A lysine at the tip of a hairpin, which normally carries the lipoyl cofactor, is the signature residue of the glycine cleavage system H protein. The target here is the H protein of Ruthia magnifica subsp. Calyptogena magnifica, and the binder is a 115-residue nanobody modelled beside that lysine. All structures and all effects on binding come from prediction, and none from laboratory measurement.

Target sequence: MSEIRDDRQYTQTHEWILDHGDGTYTMGITDHAQALLGDMVFVELPNIDDEVSIEDEFCVVESVKAASGVYAPADLQIIKVNKALDDEPELINYSCYDDGWLVKFKSHSVDDLMNVAVYAQILD

Starting nanobody: QLQLVESGGGLVQAGGSMRLSCAASRNVRVLPVGWHRQAPGKQRELVAKIVLKNTDYADSVKGRFTISRDNTKNTVYLQMNSLKVEDTAVYYCAAREPFQIESYWGQGTQVTVSS

Here is the predicted structure of the unmutated complex.
């Protein structure tokens, strides 16, 4: 059974979004997503200051078996990337909600996200 | 689980147009969906793919083929224009769940382009 945190929101493409309350957000992939991918080997991170439109693929996560896109939940600008993933992509496997975050971004708003209860239902 | 059924293939003259349909058993908006083709004696190749609003094409079909999706009908289309004899192949629709390795495949639809 996948771990799901109740302090953040989720997308249909299995990303989590943590709202910091000041117009900035942290984003990563869920425990469900990392479990489906298996052992991570590479993360293609965007550049700081990249401007990304909603639903654009801006990041790629690659496991031993597959590569998957990560899609923007809103119009956003990248403000930080987790460079630890360059050396230790497996942080996504064992710490996806904490040390395995992908990017921090700023955005005016991020709409149409699921809370923990709704996201748990789509995993069923 | 996910079922995909291709249709719309057939015989068409070179320079003509044809639209293939891939009917899915459920909504596929968030899934990577691709059209692949296999010509006689050749390996299966990806032709076009769509995920959300993102599309991508093989170089051999850019400008001639367009992939699209109608979410109200759970259907992905491949519009093929300016068809060439070398486009003759069985065309397959494939989709996979987000972050999963294995794809669901349709059974294919034959496209034959005559000169």
């Amino acid at each position: 059974m996948s771990e799901i945190r109740d302090d953040r929101q989720y997308t249909q493409t299995h990303e989590w979004i943590l709202d910091h309350g000041d117009g900035t957000y942290t984003m990563g992939i869920t425990d469900h997503a990392q479990a489906l991918l298996g052992d991570m080997v590479f993360v293609e991170l965007p550049n700081i200051d990249d401007e990304v439109s909603i639903e654009d693929e801006f990041c790629v996560v690659e496991s031993v078996k597959a590569a998957s896109g990560v899609y923007a939940p809103a119009d956003l600008q990248i403000i930080k990337v987790n460079k630890a993933l360059d050396d230790e992509p497996e942080l996504i496997n064992y710490s996806c909600y904490d040390d395995g975050w992908l990017v921090k971004f700023k955005s005016h708003s991020v709409d149409d996200l699921m809370n923990v209860a709704v996201y748990a239902q789509i995993l069923d | 689980q996910l079922q995909l059924v291709e249709s719309g293939g057939g015989l068409v003259q070179a320079g003509g147009s044809m639209r293939l349909s891939c009917a899915a058993s459920r909504n596929v908006r968030v899934l990577p969906v691709g059209w692949h083709r296999q010509a006689p004696g050749k390996q299966r190749e990806l032709v076009a793919k769509i995920v959300l609003k993102n599309t991508d094409y093989a170089d051999s079909v850019k400008g001639r083929f367009t992939i699209s999706r109608d979410n109200t009908k759970n259907t992905v289309y491949l519009q093929m224009n300016s068809l060439k004899v070398e486009d003759t192949a069985v065309y397959y629709c494939a989709a996979r769940e987000p972050f999963q390795i294995e794809s669901y495949w349709g059974q294919g639809t034959q496209v034959t382009v005559s000169s």

Numbering runs sequentially along each chain and follows no antibody scheme. In the starting design, I101 of the binder's CDR3 loop rests against that lysine, target K65. Binder F99 occupies a largely nonpolar pocket lined by target H14, I29, A33, L36, L37, V61 and S68. CDR2 meets target Y71 and the acidic loop around E55 and D56, while CDR1 reaches target Q12, T13 and E55. Each step alters the running best, initially this design, and is judged against it. All substitutions are in the binder.

## Step 1: Glutamine at 99

F99→Q, in CDR3, is disfavored by the calculation. The phenyl ring spans the target pocket from H14 to V61, whereas the glutamine variant cannot be placed reliably. A polar amide is probably a poor partner for the pocket's aliphatic walls.

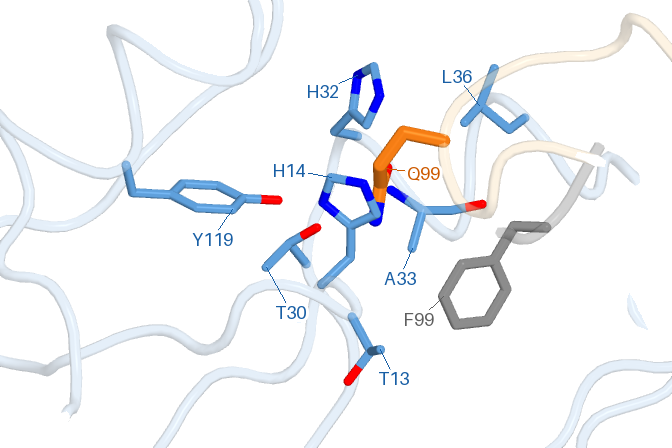
F99→Q is laid onto the earlier pose near target H14, A33 and L36, with the old side chain gray, the new one orange and target residues blue. These views use one predicted model apiece and draw its polar contacts as dashes; some don't hold up in repeat predictions, and the text doesn't count them.

## Step 2: Alanine at 30, arginine at 99

The calculation disfavors V30→A + F99→R. Binder V30, in CDR1, lies against target Q12 and T13, so the pair shortens that side chain while bringing a charge to the pocket. No dependable pose results, and this step alone cannot divide the blame.

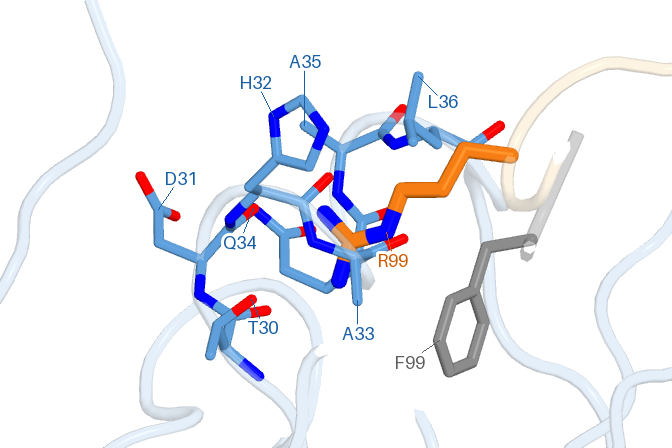
F99→R is overlaid on the earlier pose near target H32, A33 and L36.

## Step 3: Leucine at 100

Q100→L, in CDR3, makes no appreciable difference. Glutamine and leucine both lean on target L36, so a more hydrophobic side chain seems to add little here. Q100 stays.

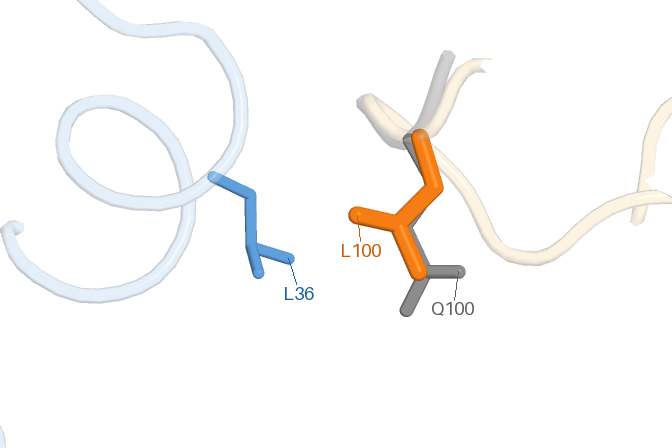
Q100→L is shown beside target L36.

## Step 4: Leucine at 99, proline at 101

F99→L + I101→P comes out level with the running best and is not kept. Leucine retains target H14, A33, L36 and L37 but falls short of I29, V61 and S68. Proline only grazes target K65, and binder P98 leaves target H14. The contacts do not explain why these losses cost so little.

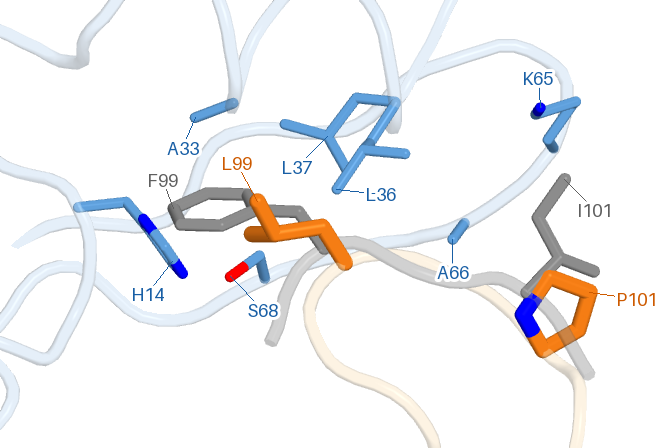
F99→L + I101→P appears with target H14, L36, L37 and K65.

## Step 5: Arginine at 53

The calculation is indifferent to K53→R in CDR2. Either residue forms a salt bridge with target D56 and a hydrogen bond to the backbone of target I54, which suggests that both cations suit this acidic loop. Elsewhere, binder Q100 slips off target L36. Lysine remains.

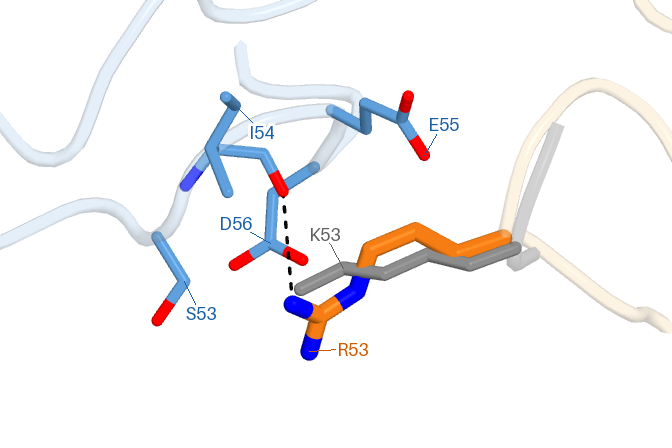
K53→R is shown with target I54, E55 and D56.

## Step 6: Arginine at 98

P98→R, in CDR3, is neither favored nor disfavored. Proline touches target H14, while the longer arginine lies against target T13 and Y71 and hydrogen-bonds to the backbone of G69. The cost of ordering a flexible, charged side chain may offset these gains, and proline is retained.

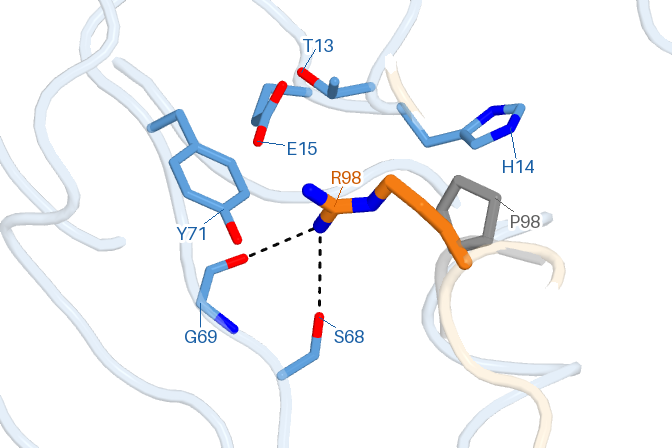
P98→R appears among target T13, H14, G69 and Y71.

## Step 7: Asparagine at 98, valine at 99

P98→N + F99→V is disfavored by the calculation. Both original residues contact target H14, and the variant has no convincing pose. Short, branched valine may fill the pocket poorly, or losing proline may loosen CDR3, but the two effects are not separated.

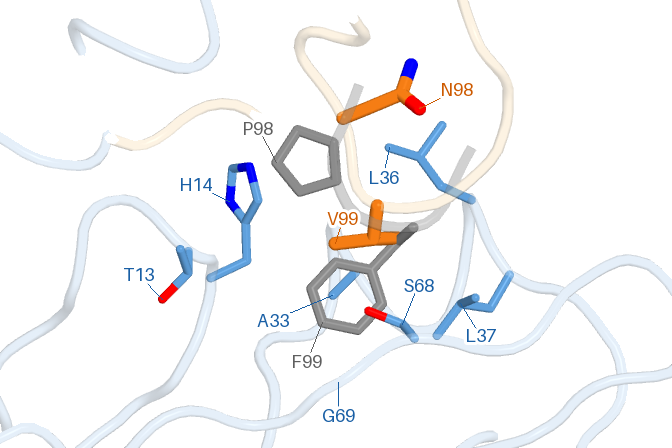
P98→N + F99→V is shown near target H14, A33, L36 and L37.

## Step 8: Arginine at 99

On its own, F99→R is disfavored. The ring's pocket contacts give way to an uncertain placement, plausibly because a charge is costly to bury among nonpolar side chains. This substitution could therefore account for step 2 without any help from V30→A.

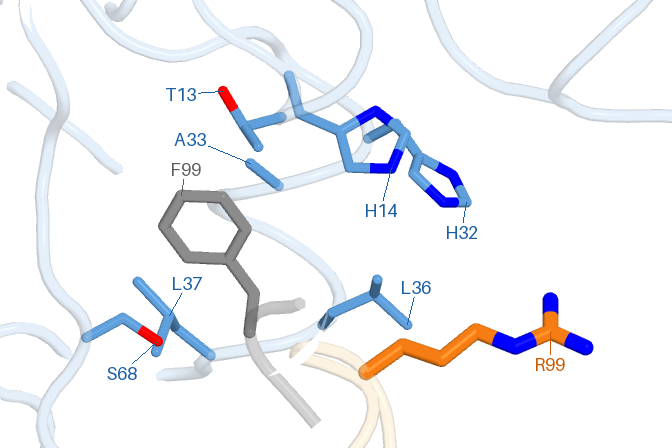
F99→R is superimposed on the earlier pose beside target H14, A33, L36 and L37.

## Step 9: Methionine at 99, tyrosine at 101

F99→M + I101→Y leaves the prediction about where it stands and is set aside. Methionine keeps only target H14, A33 and L37, tyrosine takes over the contact with target K65, and binder P98 gains target T13. As in step 4, a fairly long nonpolar residue at 99 appears tolerable in this setting.

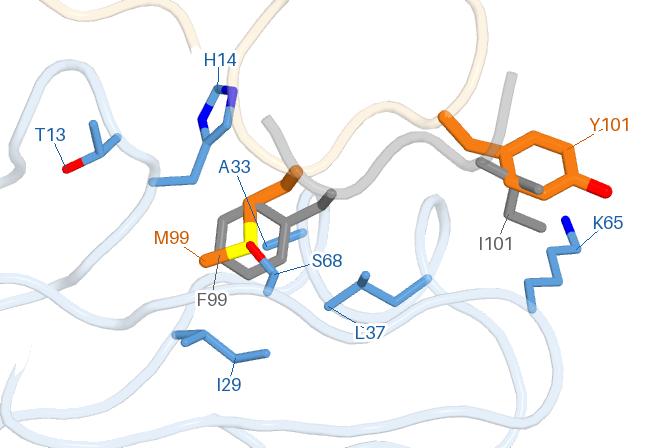
F99→M + I101→Y appears with target H14, A33, L37 and K65.

## Step 10: Asparagine at 30, valine at 54

The calculation disfavors V30→N + N54→V. In the running best, V30 rests on target Q12 and T13, and N54 of CDR2 hydrogen-bonds to the backbone of target E55. The variant finds no reliable pose. Added polarity at 30 or the missing amide at 54 could be responsible.

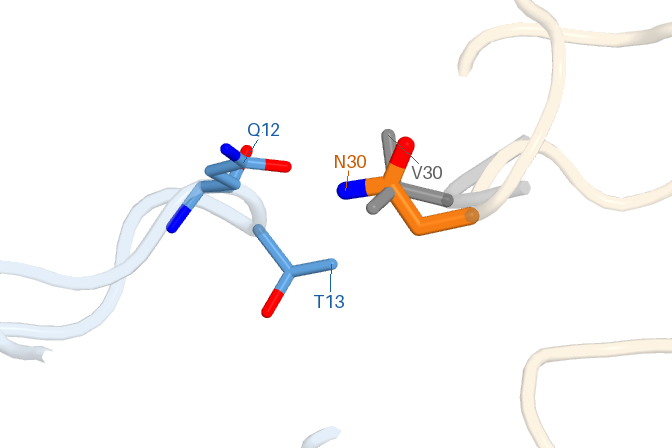
V30→N is laid onto the earlier pose next to target Q12 and T13.

## Step 11: Tryptophan at 99, glycine at 100

F99→W + Q100→G is favored by the calculation and becomes the running best. Tryptophan keeps all of phenylalanine's partners, extends to target E15 and V70, and hydrogen-bonds to the backbone of target T13. Glycine merely brushes target L36 and A66, and binder P98 loses target H14.

An indole offers a broader nonpolar face and an NH donor, a likely match for a pocket bordered by exposed backbone. Glycine may help the loop accommodate it, however, so the credit belongs to the pair.

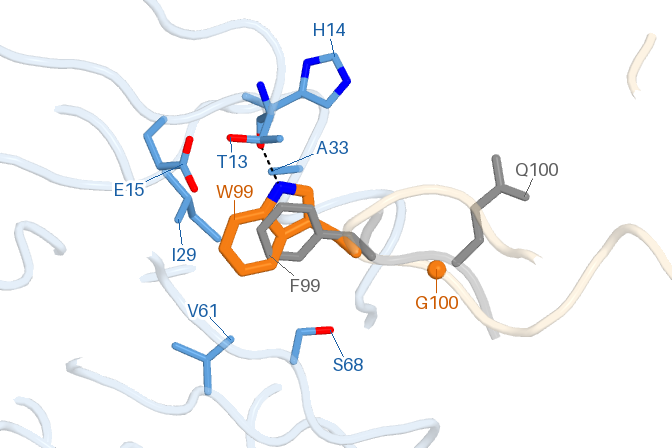
F99→W + Q100→G is shown with target T13, H14, E15, I29 and V61.

## Step 12: Isoleucine at 96, tryptophan at 101

R96→I + I101→W, both in CDR3, is strongly disfavored. In the running best, R96 hydrogen-bonds to the backbone of target A67 and I101 lies against target K65. The variant cannot be positioned with confidence. Isoleucine has no side-chain donor, and tryptophan may crowd the hairpin, so either could contribute.

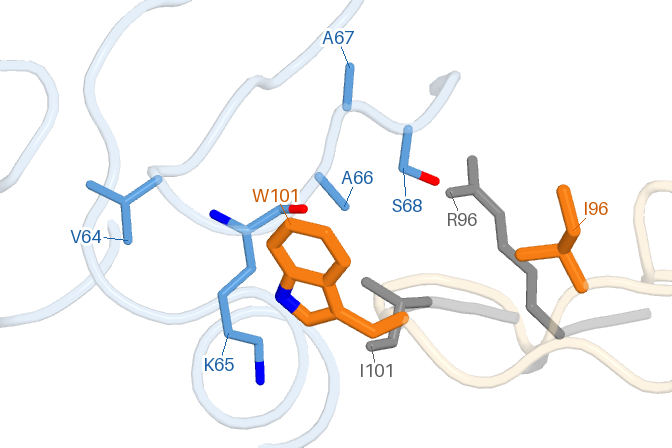
R96→I + I101→W appears beside target K65, A66 and A67.

## Step 13: Leucine at 30, isoleucine at 55

The calculation favors V30→L + T55→I, and both are carried forward. Valine at this stage touches target T13, whereas leucine meets target Q12. Binder position 55, in CDR2, has no lasting target contact before or after, and W99 loses target L36. These shifts do not clearly explain the gain, which may partly arise within the nanobody.

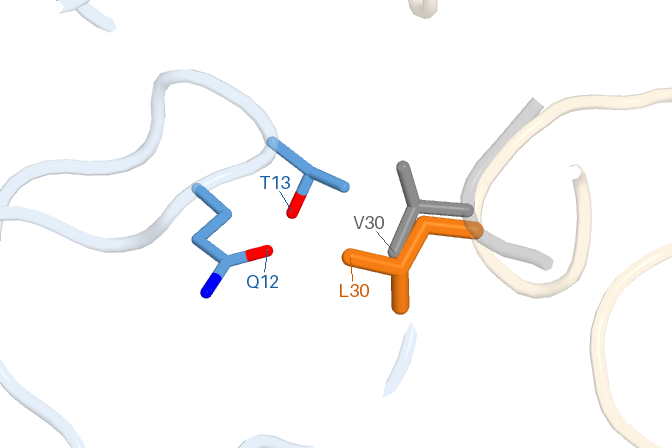
V30→L is shown with target Q12 and T13.

## Step 14: Lysine at 29, arginine at 53

R29→K + K53→R is effectively neutral and is not adopted. Position 29, in CDR1, gives up its salt bridge to target E55. Position 53 keeps its bridge to target D56 but loses the backbone hydrogen bond to I54. Positive charge near this loop may matter more than its exact pairing.

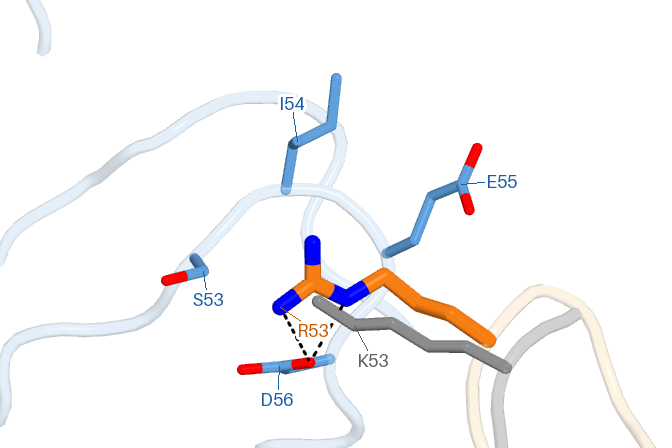
K53→R appears alongside target I54, E55 and D56.

## Step 15: Histidine at 52

L52→H, in CDR2, is strongly disfavored by the calculation. Leucine nestles against target E55 and Y71, and with histidine no trustworthy pose emerges. A rigid, polar imidazole probably cannot reproduce leucine's fit against the tyrosine ring.

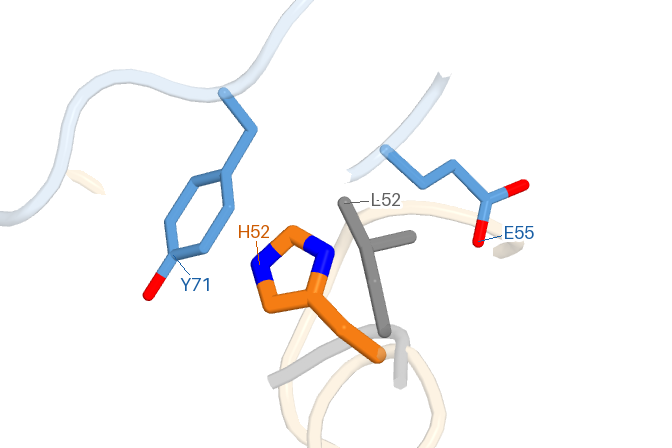
L52→H is shown with target E55 and Y71.

## Step 16: Glycine at 30, phenylalanine at 99

L30→G + W99→F is disfavored. Glycine scarcely reaches target Q12 and T13. Phenylalanine stays in the pocket but lacks tryptophan's hydrogen bond to target T13 and its contact with E15. Binder R96 also loses its bond to target A67, although P98 regains target H14. The result fits a preference for indole, but the lost leucine may matter too.

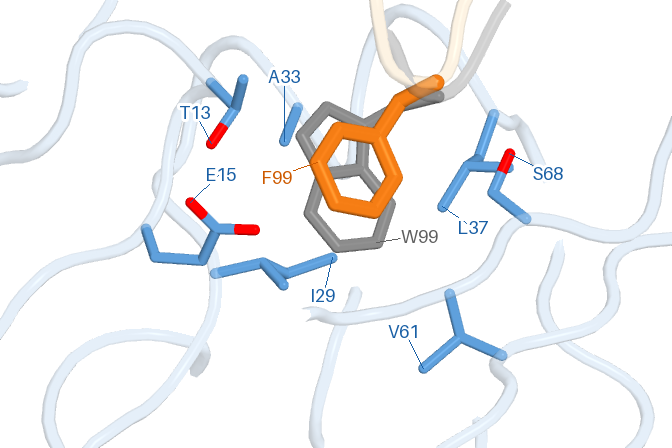
W99→F appears among target T13, E15, I29, L37 and V61.

## Step 17: Leucine at 99

The calculation strongly disfavors W99→L. Without the indole's broad packing and its bond to target T13, the binder has no settled pose. This lone substitution shows how much the running best depends on W99. Leucine's tolerance in step 4 comes against phenylalanine and with different neighbors, so context probably matters.

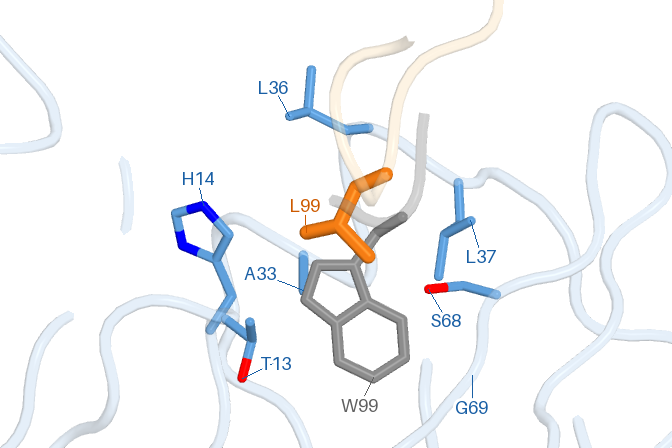
W99→L is shown near target T13, H14, A33 and L37.

## Step 18: Isoleucine at 28

V28→I, in CDR1, leaves the outcome essentially unchanged. Neither side chain engages the target steadily, so the extra carbon presumably has little to act on. Valine stays.

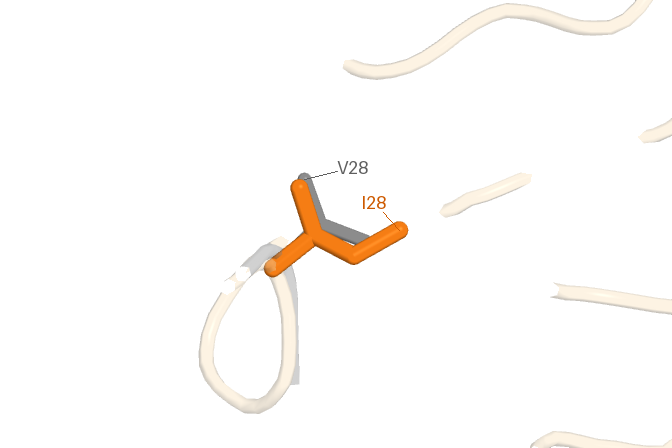
V28→I is shown with no target residue close enough to draw.

## Step 19: Aspartate at 32

P32→D, in CDR1, is favored by the calculation and is kept. Neither residue holds a persistent target contact, but CDR3 shifts. Binder W99 regains target L36 and forms a backbone-to-backbone hydrogen bond with target L37 while losing E15, and binder I101 also reaches L37. The effect thus seems indirect, perhaps a change in how the loops settle once proline's constraint is lifted.

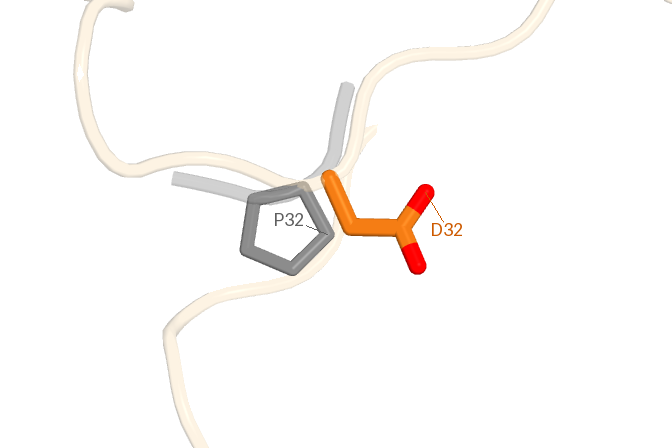
P32→D appears without any nearby target residue.

## The resulting design

The overall best is the design from step 19, carrying V30→L + P32→D + T55→I + F99→W + Q100→G. The calculation strongly favors it over the start, and its interface is predicted with moderate confidence.

Final nanobody: QLQLVESGGGLVQAGGSMRLSCAASRNVRLLDVGWHRQAPGKQRELVAKIVLKNIDYADSVKGRFTISRDNTKNTVYLQMNSLKVEDTAVYYCAAREPWGIESYWGQGTQVTVSS

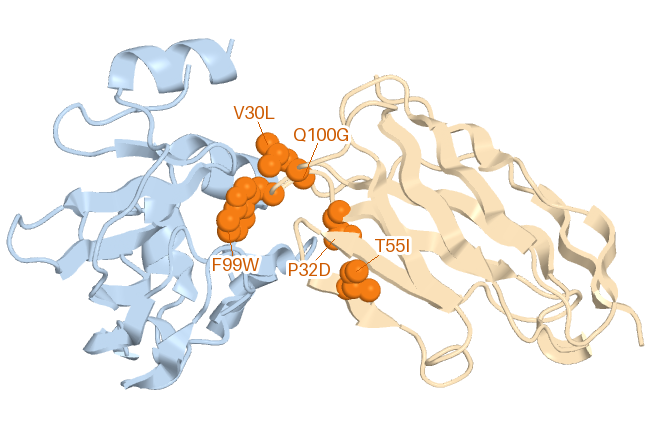
The final complex shows the target in pale blue and the binder in pale orange, with side chains that differ from the start as orange spheres.

## What the target asks of a binder

The predictions favor a large nonpolar anchor at binder position 99, preferably tryptophan, which fills the pocket and bonds to the backbone of target T13. They also favor leucine over histidine at 52, against target Y71. Around these anchors, the best design presents basic residues at 29 and 53 to target E55 and D56, asparagine at 54 to that loop's backbone, and R96 and I101 to the lysine hairpin. Aspartate at 32 is favored on its own, while G100, L30 and I55 have support only from paired substitutions.

The substitutions to avoid, by these predictions, are glutamine or arginine at 99, leucine in place of W99, and histidine at 52. Changing R96 with I101, or V30 with N54, is also disfavored in the combinations tried. Exchanging lysine and arginine beside the acidic loop brings no predicted gain in binding.